Reading the interface of a nanobody against fluorescence recovery protein

The starting design is a 116-residue nanobody, modelled against a mostly helical patch on the fluorescence recovery protein of Pseudanabaena. All structures and binding effects here are computed estimates, untested by experiment.

Target sequence: MQVMNAGWTQVEEEVARKAFDIAYKREINALIDSVRSKASCLNEIEDMWHLHDFLSVKRHEVDGRYDYNLPMLVFVFAGLIKDGWITVNELEGLNSDKIAKIMALSYM

Starting nanobody: EVQLVESGGGLVQPGRSLTLSCAASGFTISSYILGWYRQAPGKQRELVAAIVDDLTAYADSVKGRFTISRDNAKNSIYLQMNSLRPEDTALYYCAAKDPRSRDDYWGQGTQVTVSS

Predicted starting complex, target first:
Amino acid sequence: MQVMNAGWTQVEEEVARKAFDIAYKREINALIDSVRSKASCLNEIEDMWHLHDFLSVKRHEVDGRYDYNLPMLVFVFAGLIKDGWITVNELEGLNSDKIAKIMALSYM
Amino acid sequence: EVQLVESGGGLVQPGRSLTLSCAASGFTISSYILGWYRQAPGKQRELVAAIVDDLTAYADSVKGRFTISRDNAKNSIYLQMNSLRPEDTALYYCAAKDPRSRDDYWGQGTQVTVSS
Repeated sequence: MQVMNAGWTQVEEEVARKAFDIAYKREINALIDSVRSKASCLNEIEDMWHLHDFLSVKRHEVDGRYDYNLPMLVFVFAGLIKDGWITVNELEGLNSDKIAKIMALSYM
Repeated sequence: EVQLVESGGGLVQPGRSLTLSCAASGFTISSYILGWYRQAPGKQRELVAAIVDDLTAYADSVKGRFTISRDNAKNSIYLQMNSLRPEDTALYYCAAKDPRSRDDYWGQGTQVTVSS
């Protein structure tokens, strides 16, 4: 008999935590690379203000995206797949109903 | 024949409220993923709110102001929009997707215009 936490088995929670953490790492690494690229092309003060605005937007997006709350993870993973931070293969181990919902949401 | 029909859009002043309704026919909404989307002129369509099972999620730009709900007995989906802003001006669509198939159902849209 499997123990469920908010509809997630222990095995599913392990898969979810791993996928969530690798998506975060990938997005942060891409953000860092983007900042390095923009910084190498700064010539005028307006470029600095553009970089500031870019970071402000990105911080808000990242903080809003990465909320580890088991009932809400279907929505989080759908967004991560849509944006290309993870693939459905990285969610292998979740039950088929969750995978179907995540994939359906990612295409909406 | 499957239909989603939106209603309740209109012209409103900033700070006011509207309730959008979406009546479904030809299928039962209870097992579907349900959503409200919007598309402003020159912008891509964006998800505003969704229901999966009994859980709801919202775009950051509308959290705390908009509420999605459903009434299975009336086979209808609702979007309560409070504290409306000019940035909320868009064509609003309701949508239903069966997670087990490729069937996506979309309404024709109802226009919401927020202007002083």

Numbering runs sequentially along each chain, not by an antibody scheme. The nanobody uses all three binding loops. CDR1 rests on target Lys101, Leu105 and Met108, CDR2 covers target Pro71 and Phe75 and forms a salt bridge with Lys101, and CDR3 lies along the target helix from Asp97 to Ala104. From the nanobody's framework, Tyr37 hydrogen-bonds to the backbone of target Met108. Each variant is made from and compared with the working design, the best so far.

Q: Binder Ala57 in CDR2 touches target Phe75. What does the swap Ala57Asn do?

A: Predicted affinity is higher, and this becomes the working design. Asparagine keeps the contact and also reaches target Met72, so its extra length probably fills space that alanine leaves open.

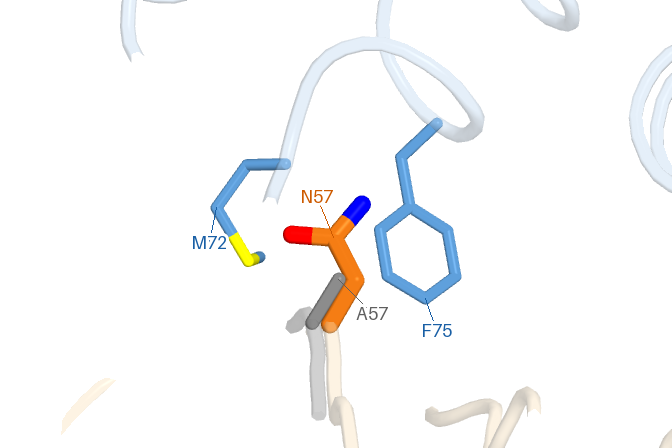
Ala57Asn beside target Met72 and Phe75, with the old side chain gray, the new one orange and target residues blue. These views use one predicted model apiece and draw its polar contacts as dashes; the text counts only contacts that most of the models share.

Q: Binder Arg100 in CDR3 forms a salt bridge with target Asp97. How does Arg100Tyr fare?

A: It is predicted to boost binding and is carried forward. Tyrosine hydrogen-bonds to target Asp97 and lies against target Ala100. The added packing seems to outweigh the lost charge pair.

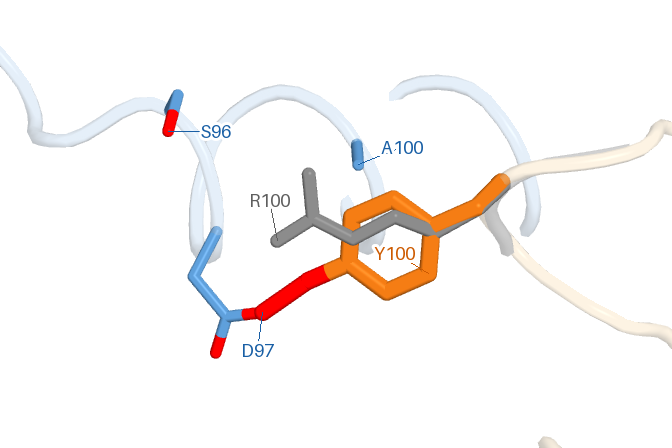
Arg100Tyr with target Ser96, Asp97 and Ala100.

Q: Binder Val52 in CDR2 sits among target Phe75, Lys101 and Leu105. What follows from Val52Ile?

A: Predicted affinity is lower, so valine stays. Isoleucine still meets target Phe75 and Lys101 but loses Leu105, suggesting that even one more carbon disturbs the fit.

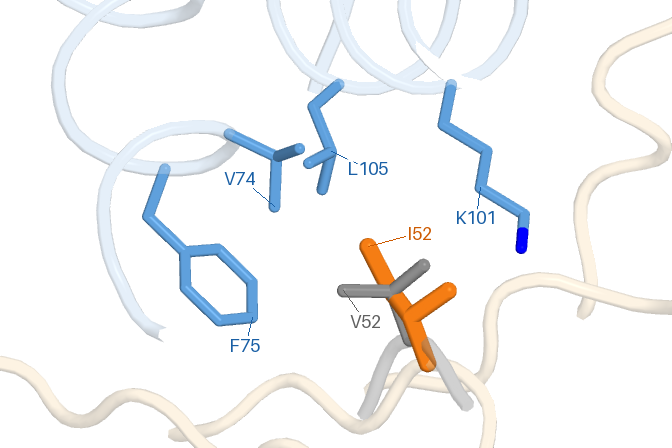
Val52Ile among target Val74, Phe75, Lys101 and Leu105.

Q: What about Val52Trp, which replaces the same valine beside target Phe75, Lys101 and Leu105 with an aromatic residue?

A: Predicted affinity is far lower, and valine is again retained. The model finds no reliable way to dock this variant, probably because the double ring is too large for the space.

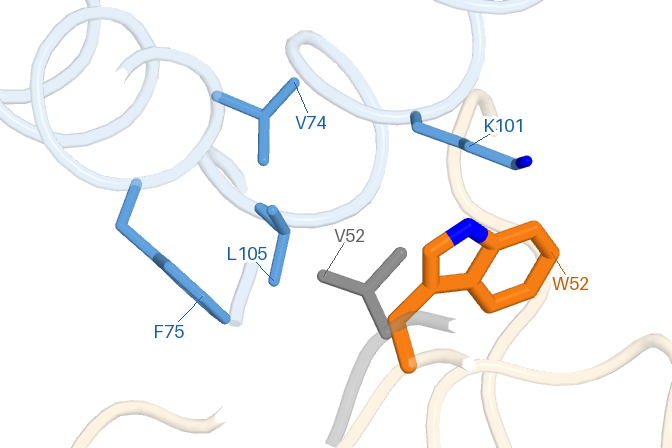
Val52Trp laid onto the earlier design's pose, with target Val74, Phe75, Lys101 and Leu105.

Q: Binder Pro99 in CDR3 rests on target Ala100 and Lys101. What is the effect of Pro99Glu?

A: The swap is predicted to diminish binding and is dropped. Glutamate keeps both contacts and gains a salt bridge with target Lys101, but it also sits near the negative charge of target Asp97. That repulsion, perhaps with the loss of proline's rigidity, may cost more than the bridge returns.

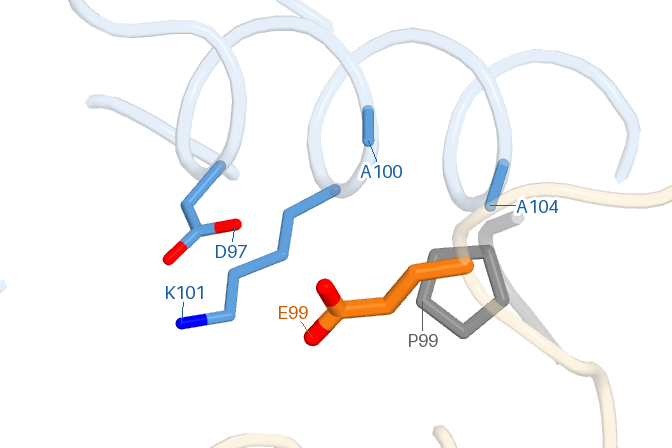
Pro99Glu near target Asp97, Ala100, Lys101 and Ala104.

Q: Binder Lys97 in CDR3 lies against target Ala104 and Met108. How does Lys97Trp compare?

A: Predicted affinity falls sharply, so lysine remains. Tryptophan makes no lasting contact with the target, although binder Tyr100 gains packing against target Asp97. A slender, flexible lysine can apparently follow a surface that a rigid ring cannot.

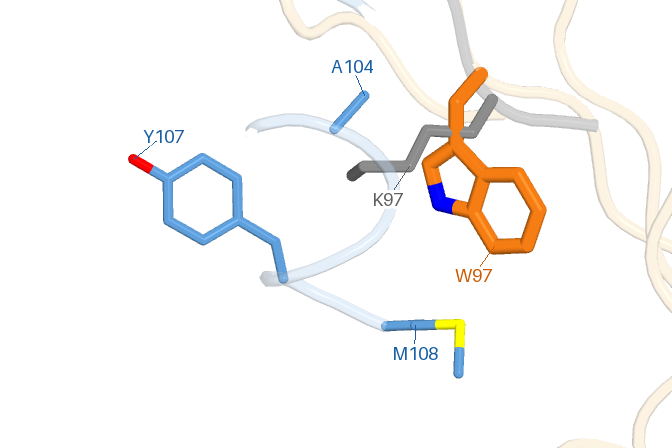
Lys97Trp with target Ala104, Tyr107 and Met108.

Q: Binder Leu55 in CDR2 covers target Pro71 and Phe75, while binder Pro99 meets target Ala100 and Lys101. What happens with Leu55Lys and Pro99Trp together?

A: The pair is predicted to diminish binding greatly, and neither swap is kept. No dependable bound arrangement emerges. A charge on a nonpolar patch or a bulky ring against the helix could be responsible, but this variant cannot separate them.

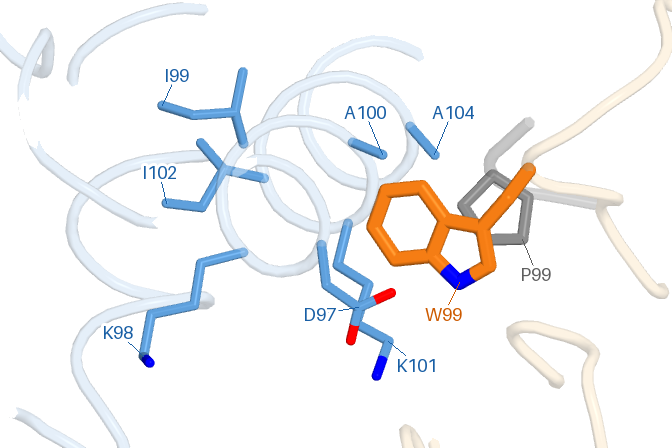
Pro99Trp laid onto the earlier design's pose, with target residues including Asp97, Ala100, Lys101 and Ala104.

Q: Binder Tyr100 hydrogen-bonds to target Asp97 and touches target Ala100. Where does Tyr100Ala leave the design?

A: With lower predicted affinity, so tyrosine stays. The binder's new alanine has no steady partner on the target, presumably because a methyl group is too short to reach.

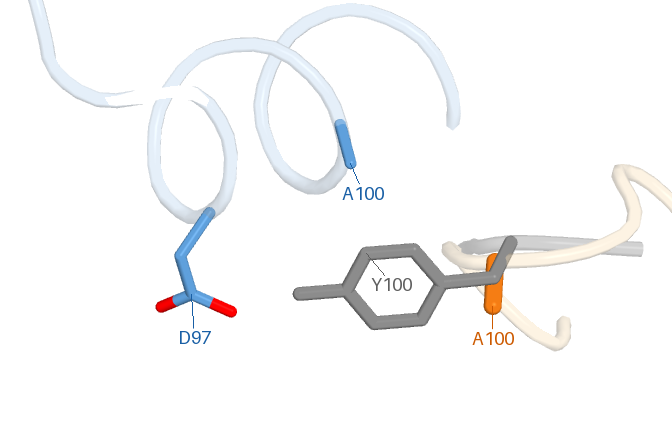
Tyr100Ala opposite target Asp97 and Ala100.

Q: Binder Asp53 in CDR2 makes the salt bridge with target Lys101. What does Asp53Lys do?

A: Predicted affinity is much lower, and aspartate is retained. The model cannot place this nanobody with confidence. The likely cause is that the swap replaces an attractive pair with two positive charges facing each other.

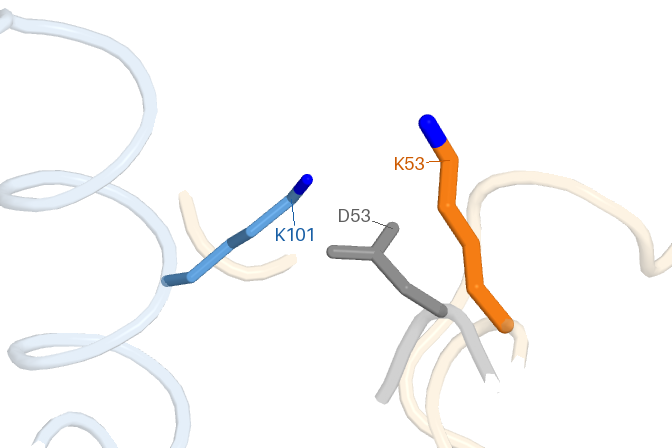
Asp53Lys laid onto the earlier design's pose, beside target Lys101.

Q: Binder Ala50 in CDR2 only grazes target Phe75. How does Ala50Phe turn out?

A: It is predicted to diminish binding severely and is set aside. The modelled complex has no convincing pose. Light contact need not mean spare room, and a phenyl ring here may crowd the target or neighbouring binder residues.

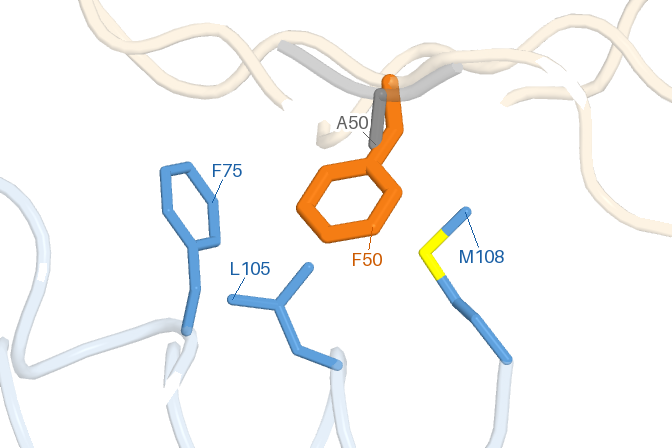
Ala50Phe with target Phe75, Leu105 and Met108.

Q: In CDR3, binder Pro99 touches target Ala100 and Lys101, and binder Asp104 has no consistent target contact. What comes of Pro99Met with Asp104Met?

A: Predicted affinity is higher, and both swaps join the working design. Binder Met99 lies on target Lys101 and Ala104, and binder Met104 reaches target Met108, while binder Tyr100 loses its hydrogen bond to target Asp97. Flexible, nonpolar side chains plausibly cover this surface better, though neither swap can be credited alone.

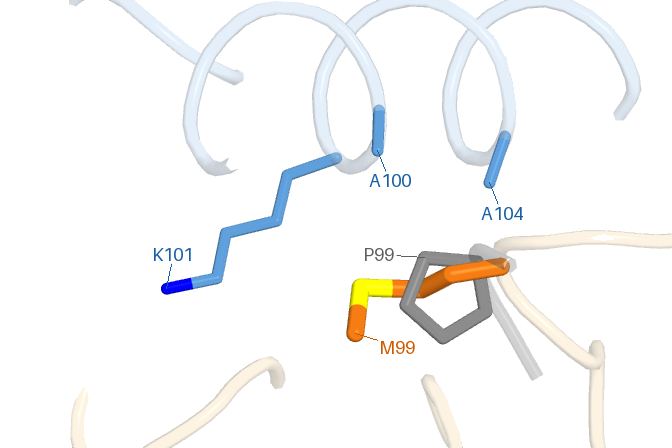
Pro99Met against target Ala100, Lys101 and Ala104.

Q: Binder Leu34 in CDR1 just brushes target Met108, and binder Tyr100 rests on target Ala100. What do Leu34Gly and Tyr100Trp do together?

A: Predicted affinity is about the same, and the working design stands. Glycine remains marginal to the interface, and tryptophan keeps the contact with target Ala100. Either aromatic ring seems to serve, although opposing effects of the two swaps could cancel.

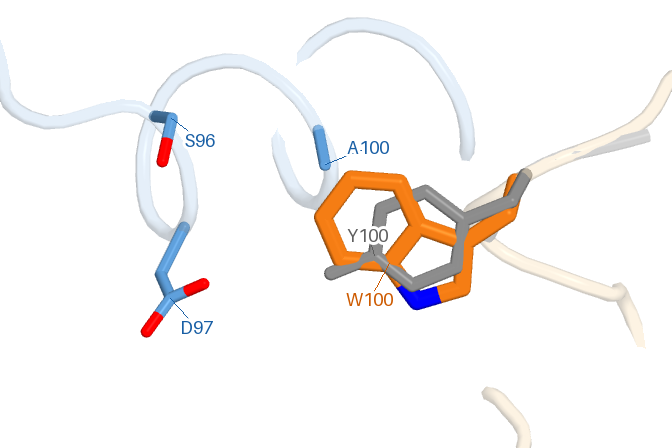
Tyr100Trp with target Ser96, Asp97 and Ala100.

Q: In CDR2, binder Thr56 skims target Met72 and Phe75, and binder Asn57 sits against both. What is the result of Thr56Tyr plus Asn57Val?

A: A steep drop in predicted affinity rules out the pair. With no trustworthy pose, there are no contacts to explain it. Tyrosine's bulk, valine's branching or both might disrupt the loop.

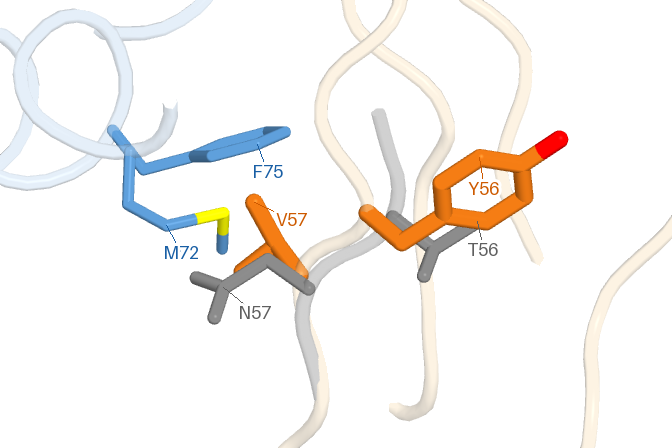
Thr56Tyr and Asn57Val laid onto the earlier design's pose, with target Met72 and Phe75.

Q: Binder Ile33 in CDR1 now contacts target Ala104, Leu105 and Met108. How does Ile33Val fare?

A: Predicted binding is essentially unchanged, and isoleucine stays. Valine touches the same target residues, so isoleucine's extra carbon appears to add little.

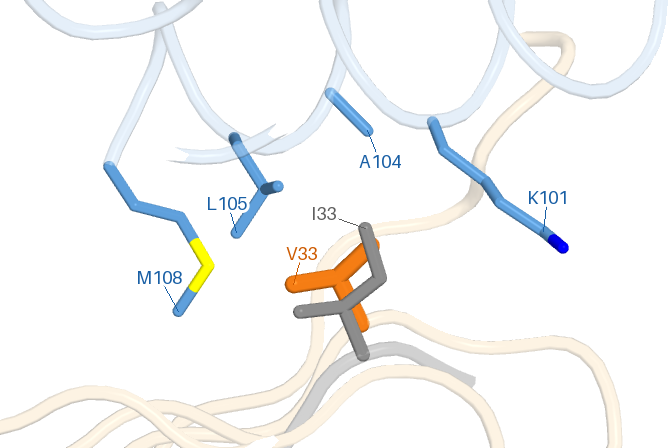
Ile33Val among target Lys101, Ala104, Leu105 and Met108.

Q: Binder Leu34 makes only glancing contact with target Met108. What about Leu34Phe on its own?

A: Predicted affinity holds roughly level, and leucine is kept. Phenylalanine also scarcely reaches target Met108. Together with the glycine variant, this suggests that the side chain here contributes little to the interface.

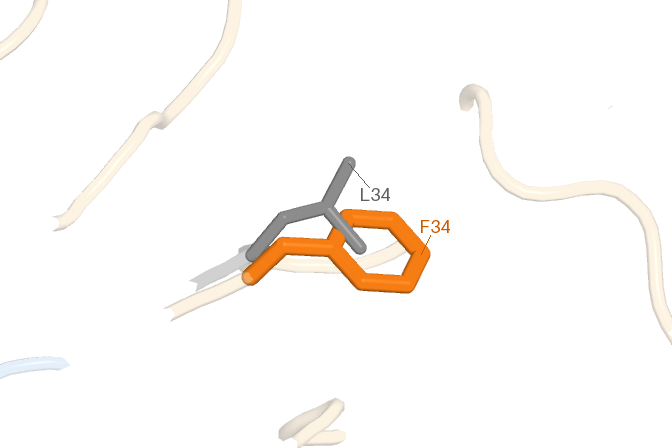
Leu34Phe, with no target residue close enough to be drawn.

Q: Binder Asn57 touches target Met72 and Phe75. What does Asn57Met bring?

A: It brings lower predicted affinity, so asparagine remains. Methionine keeps target Phe75 but misses Met72, as the original alanine does. Fitting against both seems to matter more than being long or hydrophobic.

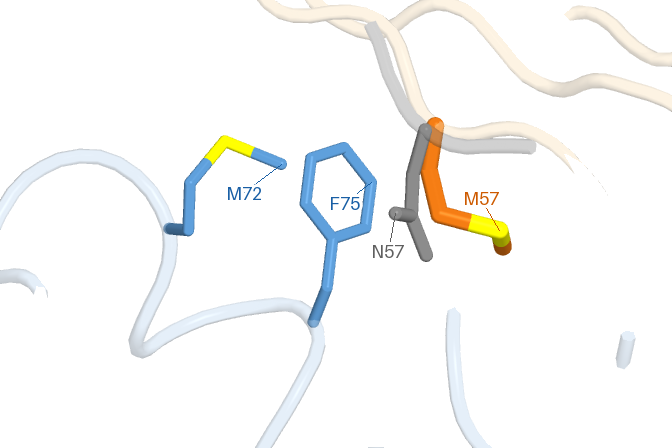
Asn57Met beside target Met72 and Phe75.

Q: Binder Leu55 lies across target Pro71 and Phe75. What is the effect of Leu55His?

A: The swap is predicted to diminish binding sharply and is not adopted. Histidine holds target Pro71 but loses Phe75, while binder Tyr100 regains its hydrogen bond to target Asp97. The patch probably needs a nonpolar partner, which is also consistent with the variant containing Leu55Lys.

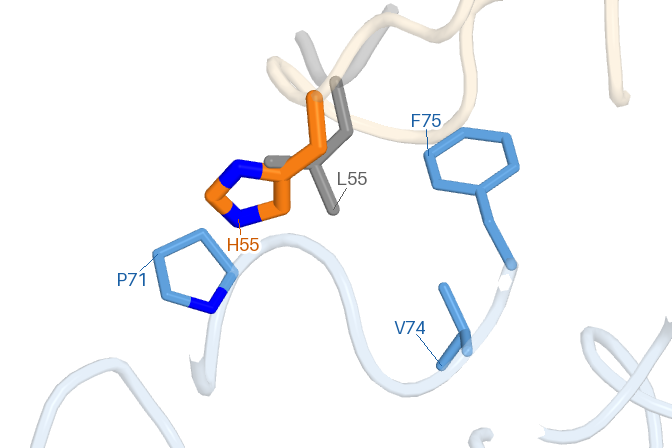
Leu55His with target Pro71, Val74 and Phe75.

The best design overall carries Ala57Asn, Pro99Met, Arg100Tyr and Asp104Met. Its predicted affinity is far higher than that of the start, and its interface is modelled with moderate confidence.

Final nanobody: EVQLVESGGGLVQPGRSLTLSCAASGFTISSYILGWYRQAPGKQRELVAAIVDDLTNYADSVKGRFTISRDNAKNSIYLQMNSLRPEDTALYYCAAKDMYSRDMYWGQGTQVTVSS

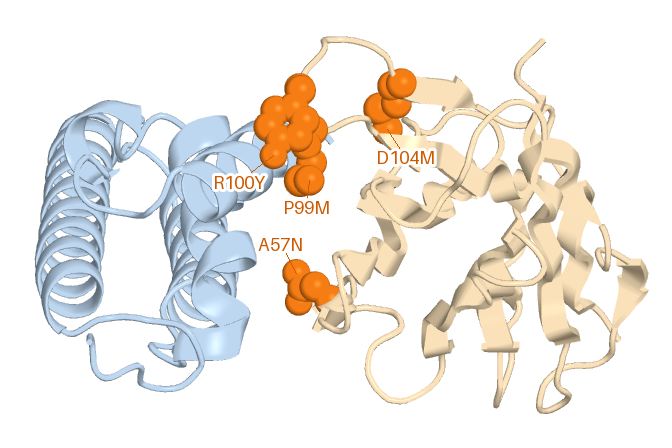
The whole final complex, with the target pale blue, the binder pale orange and side chains that differ from the start as orange spheres.

Against this target, the predictions favor a closely fitted CDR2 around target Phe75: a small alanine at binder position 50, a compact valine at 52, a nonpolar leucine at 55 and an asparagine at 57 that also reaches target Met72. They favor keeping the negative charge of binder Asp53 opposite target Lys101.

Along the target's last helix and terminal Met108, the preferred binder has a slender lysine at 97, an aromatic ring at 100, and methionines at 99 and 104, which are supported only as a pair. Isoleucine or valine serves at 33, and position 34 appears tolerant. Framework Tyr37 and Leu47 also touch target Met108, though no variant tests them. The predictions argue against large rings at binder positions 50, 52 and 97, a positive charge at 53, a polar residue at 55, an acid at 99 near target Asp97, and a side chain at 100 too short to reach the helix.